# Mutations in a minibinder against a Mut7-C RNAse domain protein

The target was the Mut7-C RNAse domain-containing protein from Candidatus Rokubacteria bacterium.

Target sequence: MRRRAAVPKPPTPRLAPLSERIGVLLRRAQPFAYCDACLADYFVAPLSAAQRAARLVGATDGFSRKLRRCRTCHELTDVTWRVRPVSSFLSWGSRGA

Starting binder sequence: GREVLEEAKRILRDYEEGKEVSINELRMARIAALYAMGNDDEEKIRNIMMIPSPQKAAKKLEPYIIVLELYIEDEEAANQ

Predicted structure:
């Protein structure tokens, strides 16, 4: 209480692995797809690290990775995104009665 | 942090609702998010100021709101 951390800060908690952080971003941003370069920019990570992490995420159930346009930069390149369940699409014709 | 997050959310929501939001408001929201996460890279700031349209600025701001949210959540969890 009476002492401020004037010089050294306590150790910063480790951030979650990049692949886990990408997974959370894609879940919250679904259905948007992002390329590795944009993901690297968002998480301030080397491109090679973002690429490896995004490939891991894209191989995970509920995600997809294909050659498509990036939501942010519009480049036709490998992008990764969270796949919505098909059942939410099937409710198009439902009546609200 | 949370003040910056809520301002960025408001700016993007206003833009999406068709209200008049300048390109610089969108750019500055993203720059403020970078600063809130401890990033002051001059090249990144310059690239943000080079974004040529409000449409592109809004699309680029979208994921930064989520990333800033994640950053704040990690900080809050660490401070329990």
């Amino acid at each position: 209480m009476r002492r401020r951390a004037a010089v050294p800060k306590p150790p910063t908690p480790r951030l979650a692995p990049l692949s886990e952080r990408i997974g959370v971003l894609l879940r919250r941003a679904q259905p948007f797809a992002y390329c590795d370069a944009c993901l690297a920019d968002y998480f301030v990570a080397p491109l090679s690290a973002a690429q490896r992490a995004a490939r891991l995420v894209g191989a995970t159930d509920g995600f997809s990775r294909k050659l498509r346009r990036c939501r942010t930069c519009h480049e036709l390149t490998d992008v990764t995104w969270r796949v919505r369940p098909v059942s939410s699409f099937l409710s198009w014709g439902s009546r609200g009665a | 942090g949370r003040e910056v997050l809520e301002e960025a959310k408001r700016i993007l929501r206003d833009y999406e609702e068709g209200k008049e939001v300048s390109i610089n408001e969108l750019r500055m929201a993203r720059i403020a998010a970078l600063y809130a996460m401890g990033n002051d890279d001059e090249e990144k700031i310059r690239n943000i100021m080079m974004i040529p349209s409000p449409q592109k600025a809004a699309k680029k701001l979208e994921p930064y709101i989520i990333v800033l949210e994640l950053y704040i959540e990690d900080e809050e969890a660490a401070n329990q």

All structures and outcomes described here were computed, not measured in an experiment.

## The binder's fourth helix and target R21

The first round introduced D74E in the binder's fourth helix. The starting design could not be placed reliably on the target, so D74 had no assignable contacts. Predicted binding was improved, and the variant became the parent sequence. E74 lay against target L15 and R21 and hydrogen-bonded to the backbone of A16. The extra methylene probably let the side chain reach these residues while keeping its negative charge.

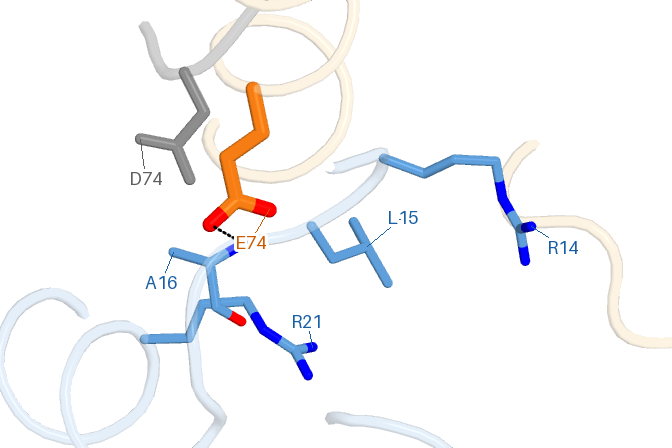
D74E is shown with the old side chain in gray, the new one in orange, and target R14, L15, A16 and R21 in blue. In every panel, a dashed line is a polar contact in that particular model; the discussion ignores those that don't recur across predictions.

In round 2, L70I altered a leucine that rested on target R21 and V24. The result was a predicted gain, and the mutation was kept. I70 held both contacts and added target L25. Since the two residues are the same size, the different branching of isoleucine likely suited this nonpolar surface.

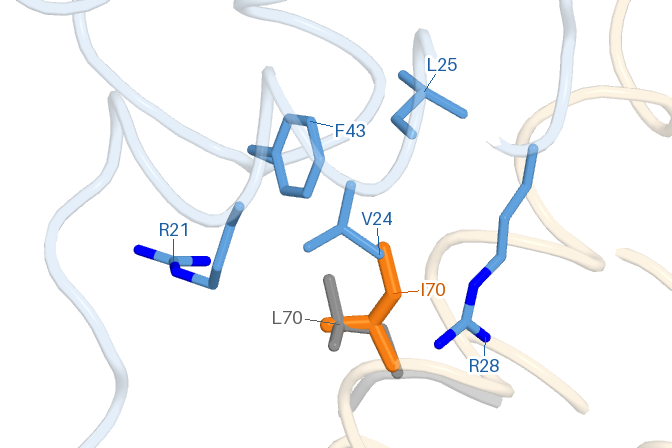
L70I is shown beside target R21, V24, L25, R28 and F43.

Round 3 replaced that isoleucine, in contact with target R21, V24 and L25, through I70Y. The variant was a much poorer predicted binder, and I70 stayed. Y70 did not touch target L25, binder E69 lost its salt bridge to target R28, and binder E74 left target R21, although binder Y71 gained a hydrogen bond to that arginine. The ring may have been too bulky to fit without disturbing its neighbours.

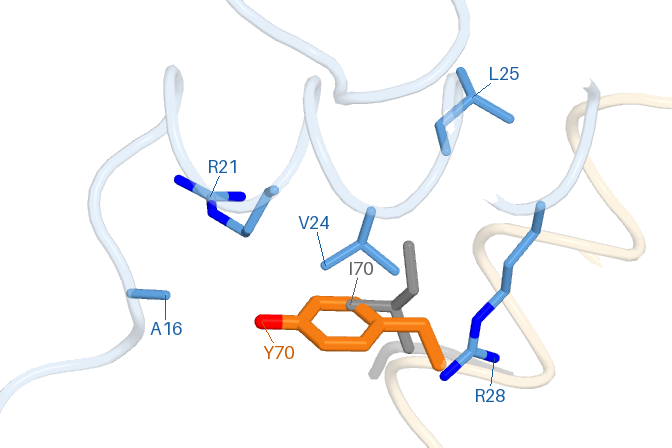
I70Y is shown with target A16, R21, V24, L25 and R28.

## Around target R71 and the stretch from D41 to V44

Round 4 tested D40A/K59R. Binder D40, in a loop, had no consistent partner, while K59 in the fourth helix lay against target T72 and the similarly charged R71. The predicted effect was positive, and both mutations entered the parent sequence. Neither position changed its contacts, and binder K44 lost a salt bridge to target D41, so the contacts did not explain the gain.

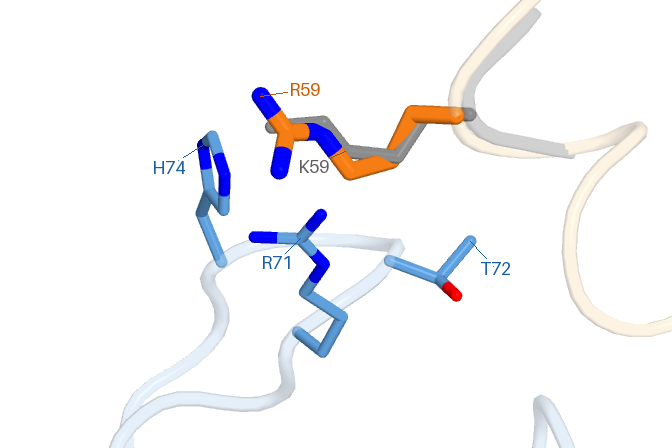
K59R is shown near target R71, T72 and H74.

In round 5, K44Y/V67S/E74R changed K44 of the third helix, which touched target V44, along with V67, which touched target F43, and E74, which touched target L15 and R21. Predicted binding was greatly reduced, and the variant was discarded. It had no dependable placement on the target. A polar serine facing phenylalanine and a positive charge near target R21 were both plausible causes, but the three mutations could not be separated.

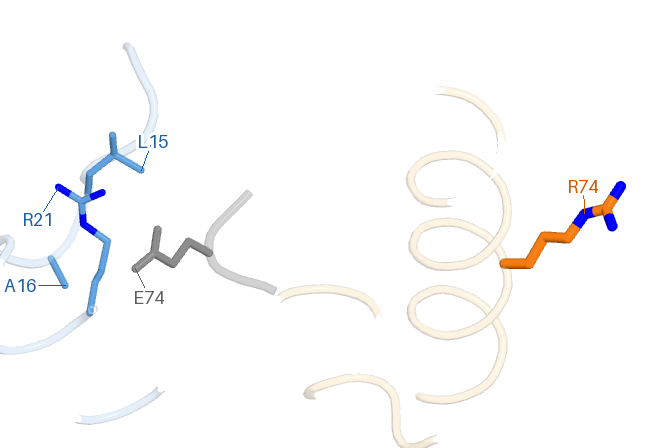
E74R is overlaid on the parent's pose, with target L15, A16 and R21.

Round 6 combined Y64D/I66V/E74Q. Binder Y64 had hydrogen-bonded to target D41 and leaned on Y42, I66 had met target L25, R28 and A29, and E74 had met target L15 and R21. A large predicted loss left the parent sequence in place. D64 made no hydrogen bonds to target D41, V66 fell short of target A29, and Q74 lost target R21, though it bonded to the A16 backbone. Smaller side chains and an acid placed near target D41 may each have contributed.

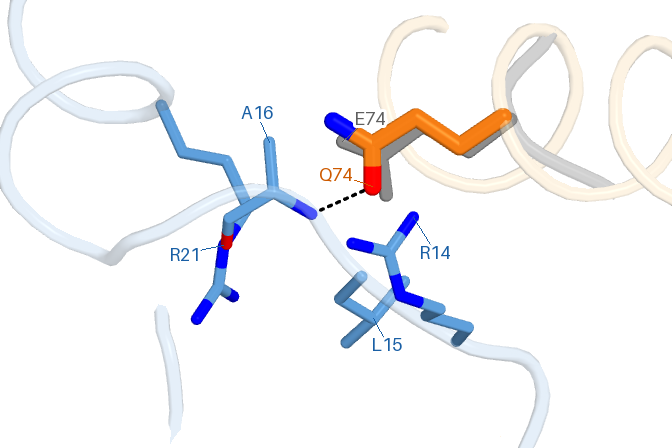
E74Q is shown with target R14, L15, A16 and R21.

In round 7, R27K/N39R altered a second-helix arginine with no lasting target contact and a loop asparagine that rested on target V44. The variant was expected to be a weaker binder and was not retained. R39 only grazed target D41 and V44, and the binder shifted. Its K44 traded target V44 for a salt bridge to D41, while its R59 and K60 stopped packing against target T72, although K60 gained a hydrogen bond there. The long arginine may have fitted poorly at position 39, but it was not tested alone.

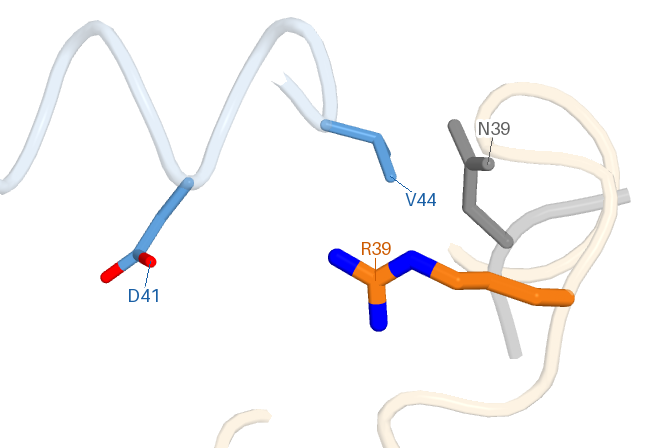
N39R is shown near target D41 and V44, with the parent binder overlaid on the new pose.

## The target loops at P13 and R71

Round 8 tested R27K/E75L, at two positions that had no regular contact with the target. The variant was a better predicted binder, and both mutations were carried forward. K27 still had no partner, whereas L75, in the fourth helix, settled against target P13. A proline ring offers a nonpolar surface suited to leucine, which could explain the gain, though a contribution from R27K was not excluded.

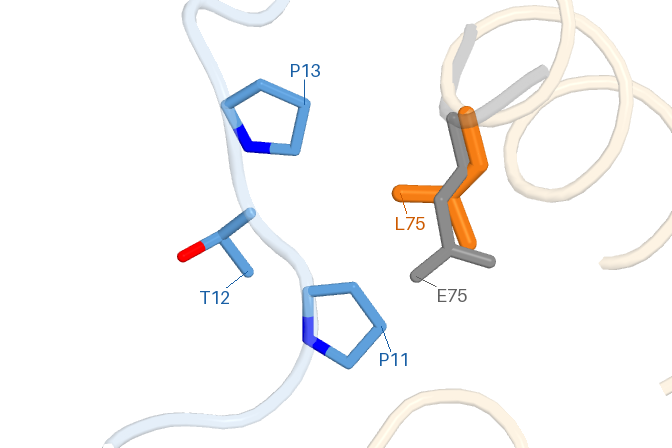
E75L is shown beside target P11, T12 and P13.

In round 9, E74K reversed the charge of the glutamate lying on target L15 and R21. The predicted effect was strongly negative, and E74 was retained. K74 merely brushed target P13, binder V67 lost target Y42, and binder I70 lost target L25. Repulsion from target R21 probably displaced the lysine and loosened the packing along the helix. Together with round 1, this suggested that both charge and length mattered here.

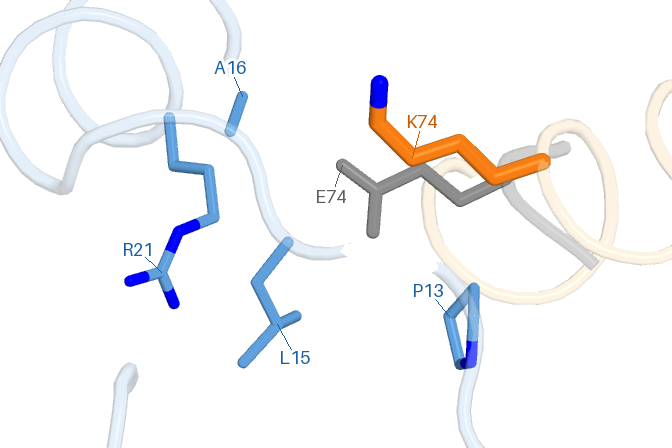
E74K is shown with target P13, L15, A16 and R21.

Round 10 introduced E62G/V67I/Y71E. Binder E62 had formed a salt bridge with target R71, V67 had touched target Y42 and F43, and Y71 had hydrogen-bonded to the backbone of target P11. Predicted binding was sharply reduced, and the set was dropped. No reliable complex emerged. Glycine cannot form the salt bridge and tends to destabilize helices, and glutamate lacks tyrosine's hydrogen-bond donor, but no single mutation could be blamed.

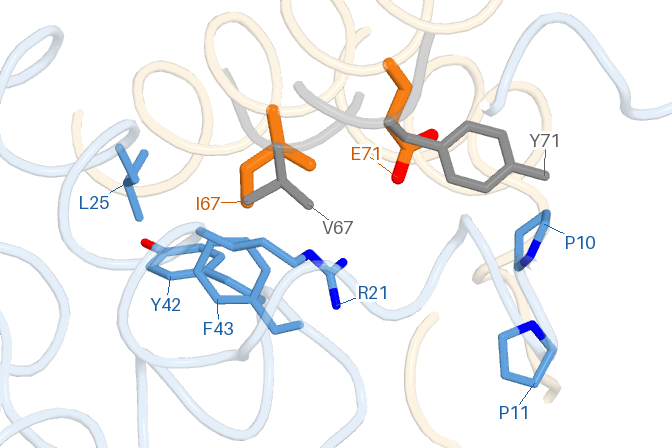
V67I and Y71E are shown with target P10, P11, R21, L25, Y42 and F43.

In round 11, R59W/E74I replaced two charged residues. Binder R59 had lain against target R71 and H74, with hydrogen bonds to H74 and the T72 backbone, while binder E74 had contacted target L15 and R21. The variant was expected to be a far weaker binder and was set aside. Its position on the target was uncertain, perhaps because hydrophobic side chains suited neither of these partly charged sites.

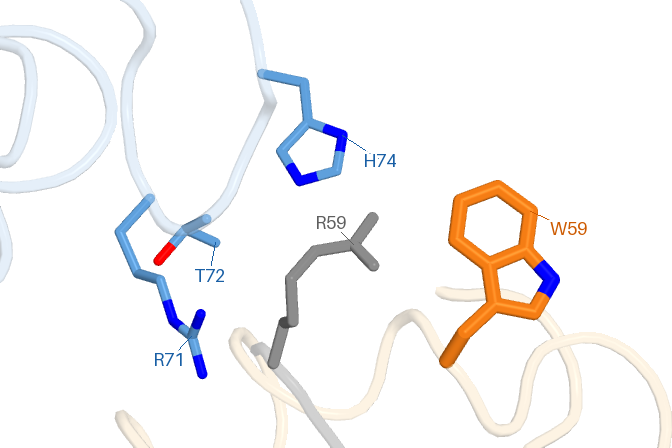
R59W is overlaid on the parent's pose, with target R71, T72 and H74.

## The target patch at L25, Y42 and F43 and its rim

Round 12 tested R30I/A36R/V67I. Binder R30 and A36, in the second helix, had no persistent contacts, and V67 sat on target Y42 and F43. Predicted binding was improved, and all three mutations joined the parent sequence. I67 kept both aromatic partners and reached target L25, R36 grazed target P10, and I30 had no partner. Binder K44 and K60 gained polar contacts with target D41 as Y64 lost its own, and binder I70 left target L25. Fuller packing by I67 was a plausible cause, although that mutation was not isolated and had also been part of the predicted loss in round 10.

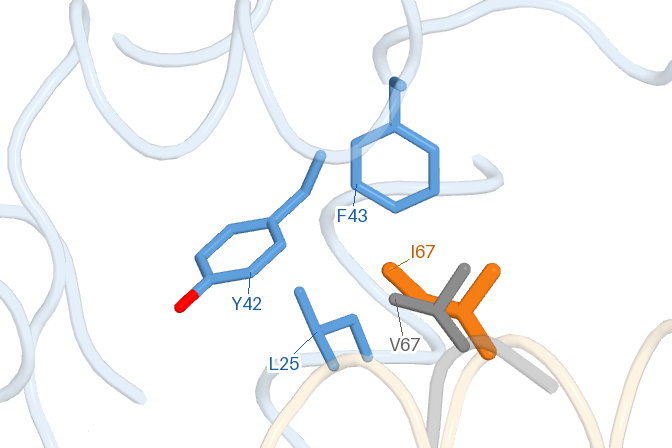
V67I is shown against target L25, Y42 and F43.

In round 13, P63Q replaced a fourth-helix proline nestled among target L25, Y34 and Y42. The outcome was a large predicted loss, so P63 stayed. The variant could not be positioned with confidence. The compact, nonpolar ring probably fitted this site in a way that a longer, polar glutamine could not, and it may also have shaped the helix.

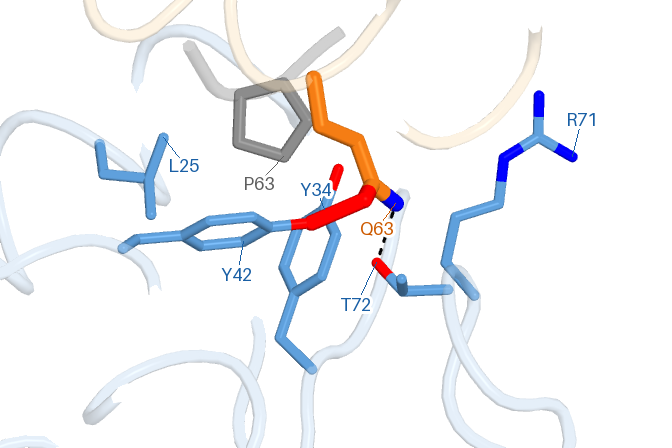
P63Q is shown among target L25, Y34, Y42, R71 and T72.

Round 14 introduced E73Y/L75Y, where E73 had formed a salt bridge with target R28 and L75 had rested on target P11 and P13. The variant was a far poorer predicted binder and was not kept. It lacked a well-defined pose. Removal of the charge pair, crowding at the prolines, or both could have been responsible.

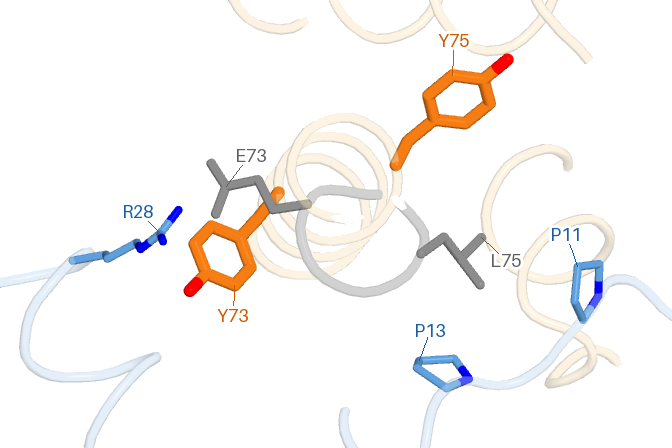
E73Y and L75Y are overlaid on the parent's pose, with target P11, P13 and R28.

In round 15, I67Y enlarged the residue touching target L25, Y42 and F43. The predicted effect was strongly negative, and I67 remained. No trustworthy placement was found. A site that accommodated valine and isoleucine likely had too little room for a ring bearing a polar hydroxyl.

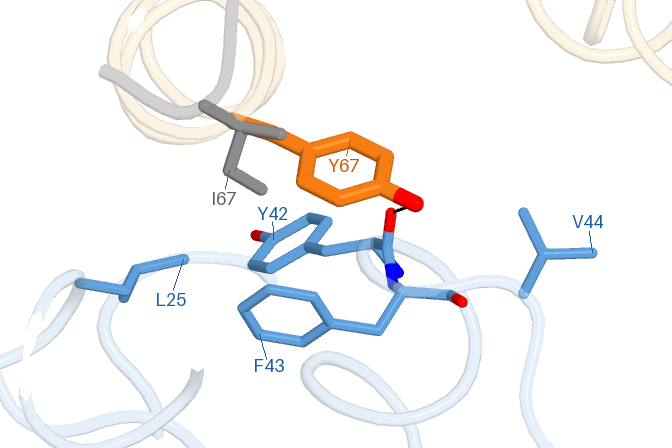
I67Y is shown with target L25, Y42, F43 and V44.

Round 16 tested K60D/I66L. Binder K60 had made a salt bridge to target D41 and a backbone hydrogen bond to Y42, while lying against target Y42 and T72. Binder I66 had touched target L25, R28 and A29. Predicted binding was greatly reduced, and the pair was rejected. L66 kept all three partners, but D60 retained only a faint contact with target T72. Charge reversal near target D41 seemed the likelier cause, although I66L was not tested separately.

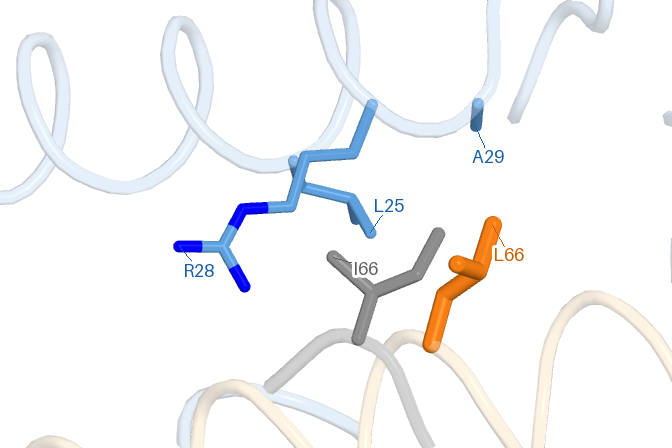
I66L is shown beside target L25, R28 and A29.

In round 17, I67P/L75M altered the isoleucine on target L25, Y42 and F43 and the leucine on target P11 and P13. The variant was expected to be a much weaker binder, and the parent sequence stood. P67 lost target F43, and M75 lost target P11. Polar contacts with target D41 passed from binder K44 and K60 to N39 and Y64. A proline at this point may have distorted the helix as well as thinning the packing, but its share of the loss was unresolved.

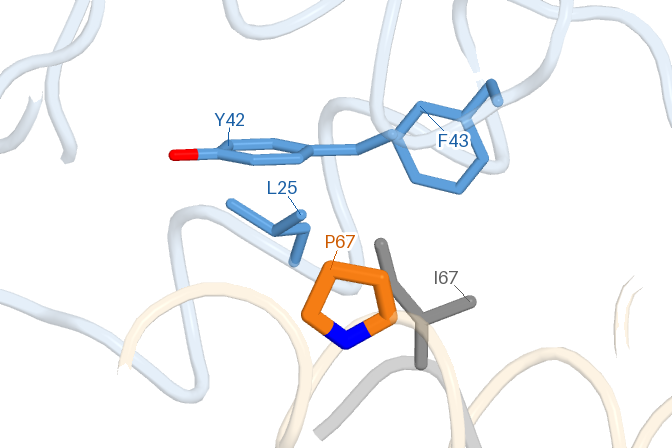
I67P is shown with target L25, Y42 and F43.

Round 18 introduced R59F/P63I, where R59 had lain against target R71 and P63 among target L25, Y34 and Y42. This brought a large predicted loss, and neither mutation was adopted. The complex was too uncertain for contacts to be assigned. The result agreed with a need for proline at position 63, although an aromatic residue at position 59 had also accompanied the predicted loss in round 11.

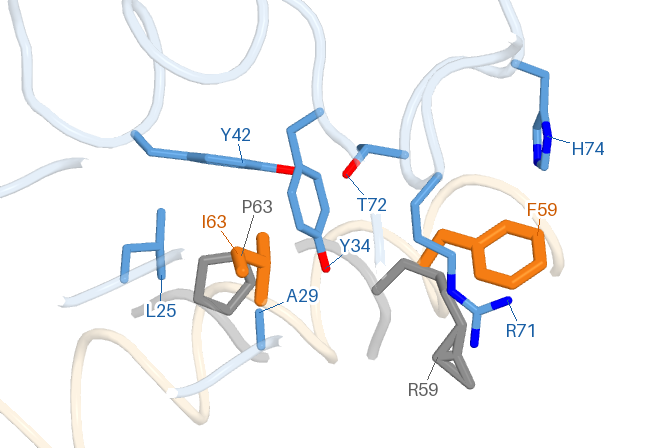
R59F and P63I are shown with target L25, A29, Y34, Y42, R71, T72 and H74.

## The interface as a whole

The best design came from round 12 and carried R27K/R30I/A36R/D40A/K59R/V67I/L70I/D74E/E75L. It was a far better predicted binder than the starting design, and its interface was modelled with confidence.

Final binder sequence: GREVLEEAKRILRDYEEGKEVSINELKMAIIAALYRMGNADEEKIRNIMMIPSPQKAARKLEPYIIILEIYIEELEAANQ

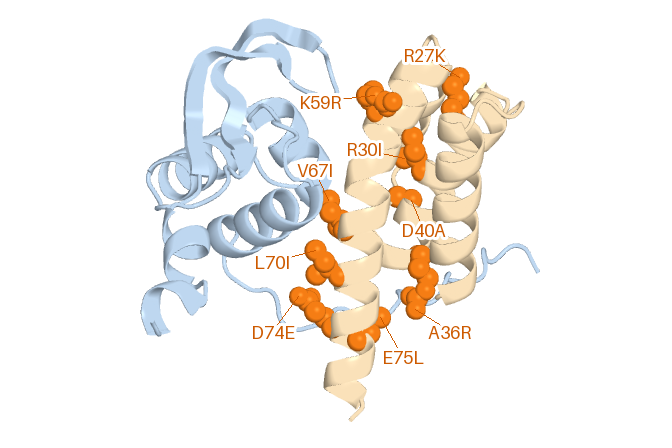
The final complex is shown with the target in pale blue, the binder in pale orange, and side chains that differ from the start as orange spheres.

The predictions favored a binder whose fourth helix presented compact, nonpolar side chains. Binder P63, I66 and I67 surrounded target L25 and between them reached A29, Y34, Y42 and F43. On either side, binder Y64 lay on target Y42, and binder I70 on target V24 and R28. Binder Y71 and L75 extended this surface to target P11 and P13.

Around that core, the favored design paired opposite charges: binder K44 and K60 with target D41, binder E62 with target R71, and binder E69 and E73 with target R28. Glutamate was preferred to aspartate or lysine at binder position 74, although in the final complex it touched target P13 rather than R21.

The clearest choices to avoid, each a large predicted loss on its own, were tyrosine at binder position 67 or 70, glutamine at 63 and lysine at 74. With less certainty, because they came alongside other mutations, the predictions also disfavored aromatic residues at 59, an acid at 60, serine or proline at 67, and removal of the glutamates at 62 and 73.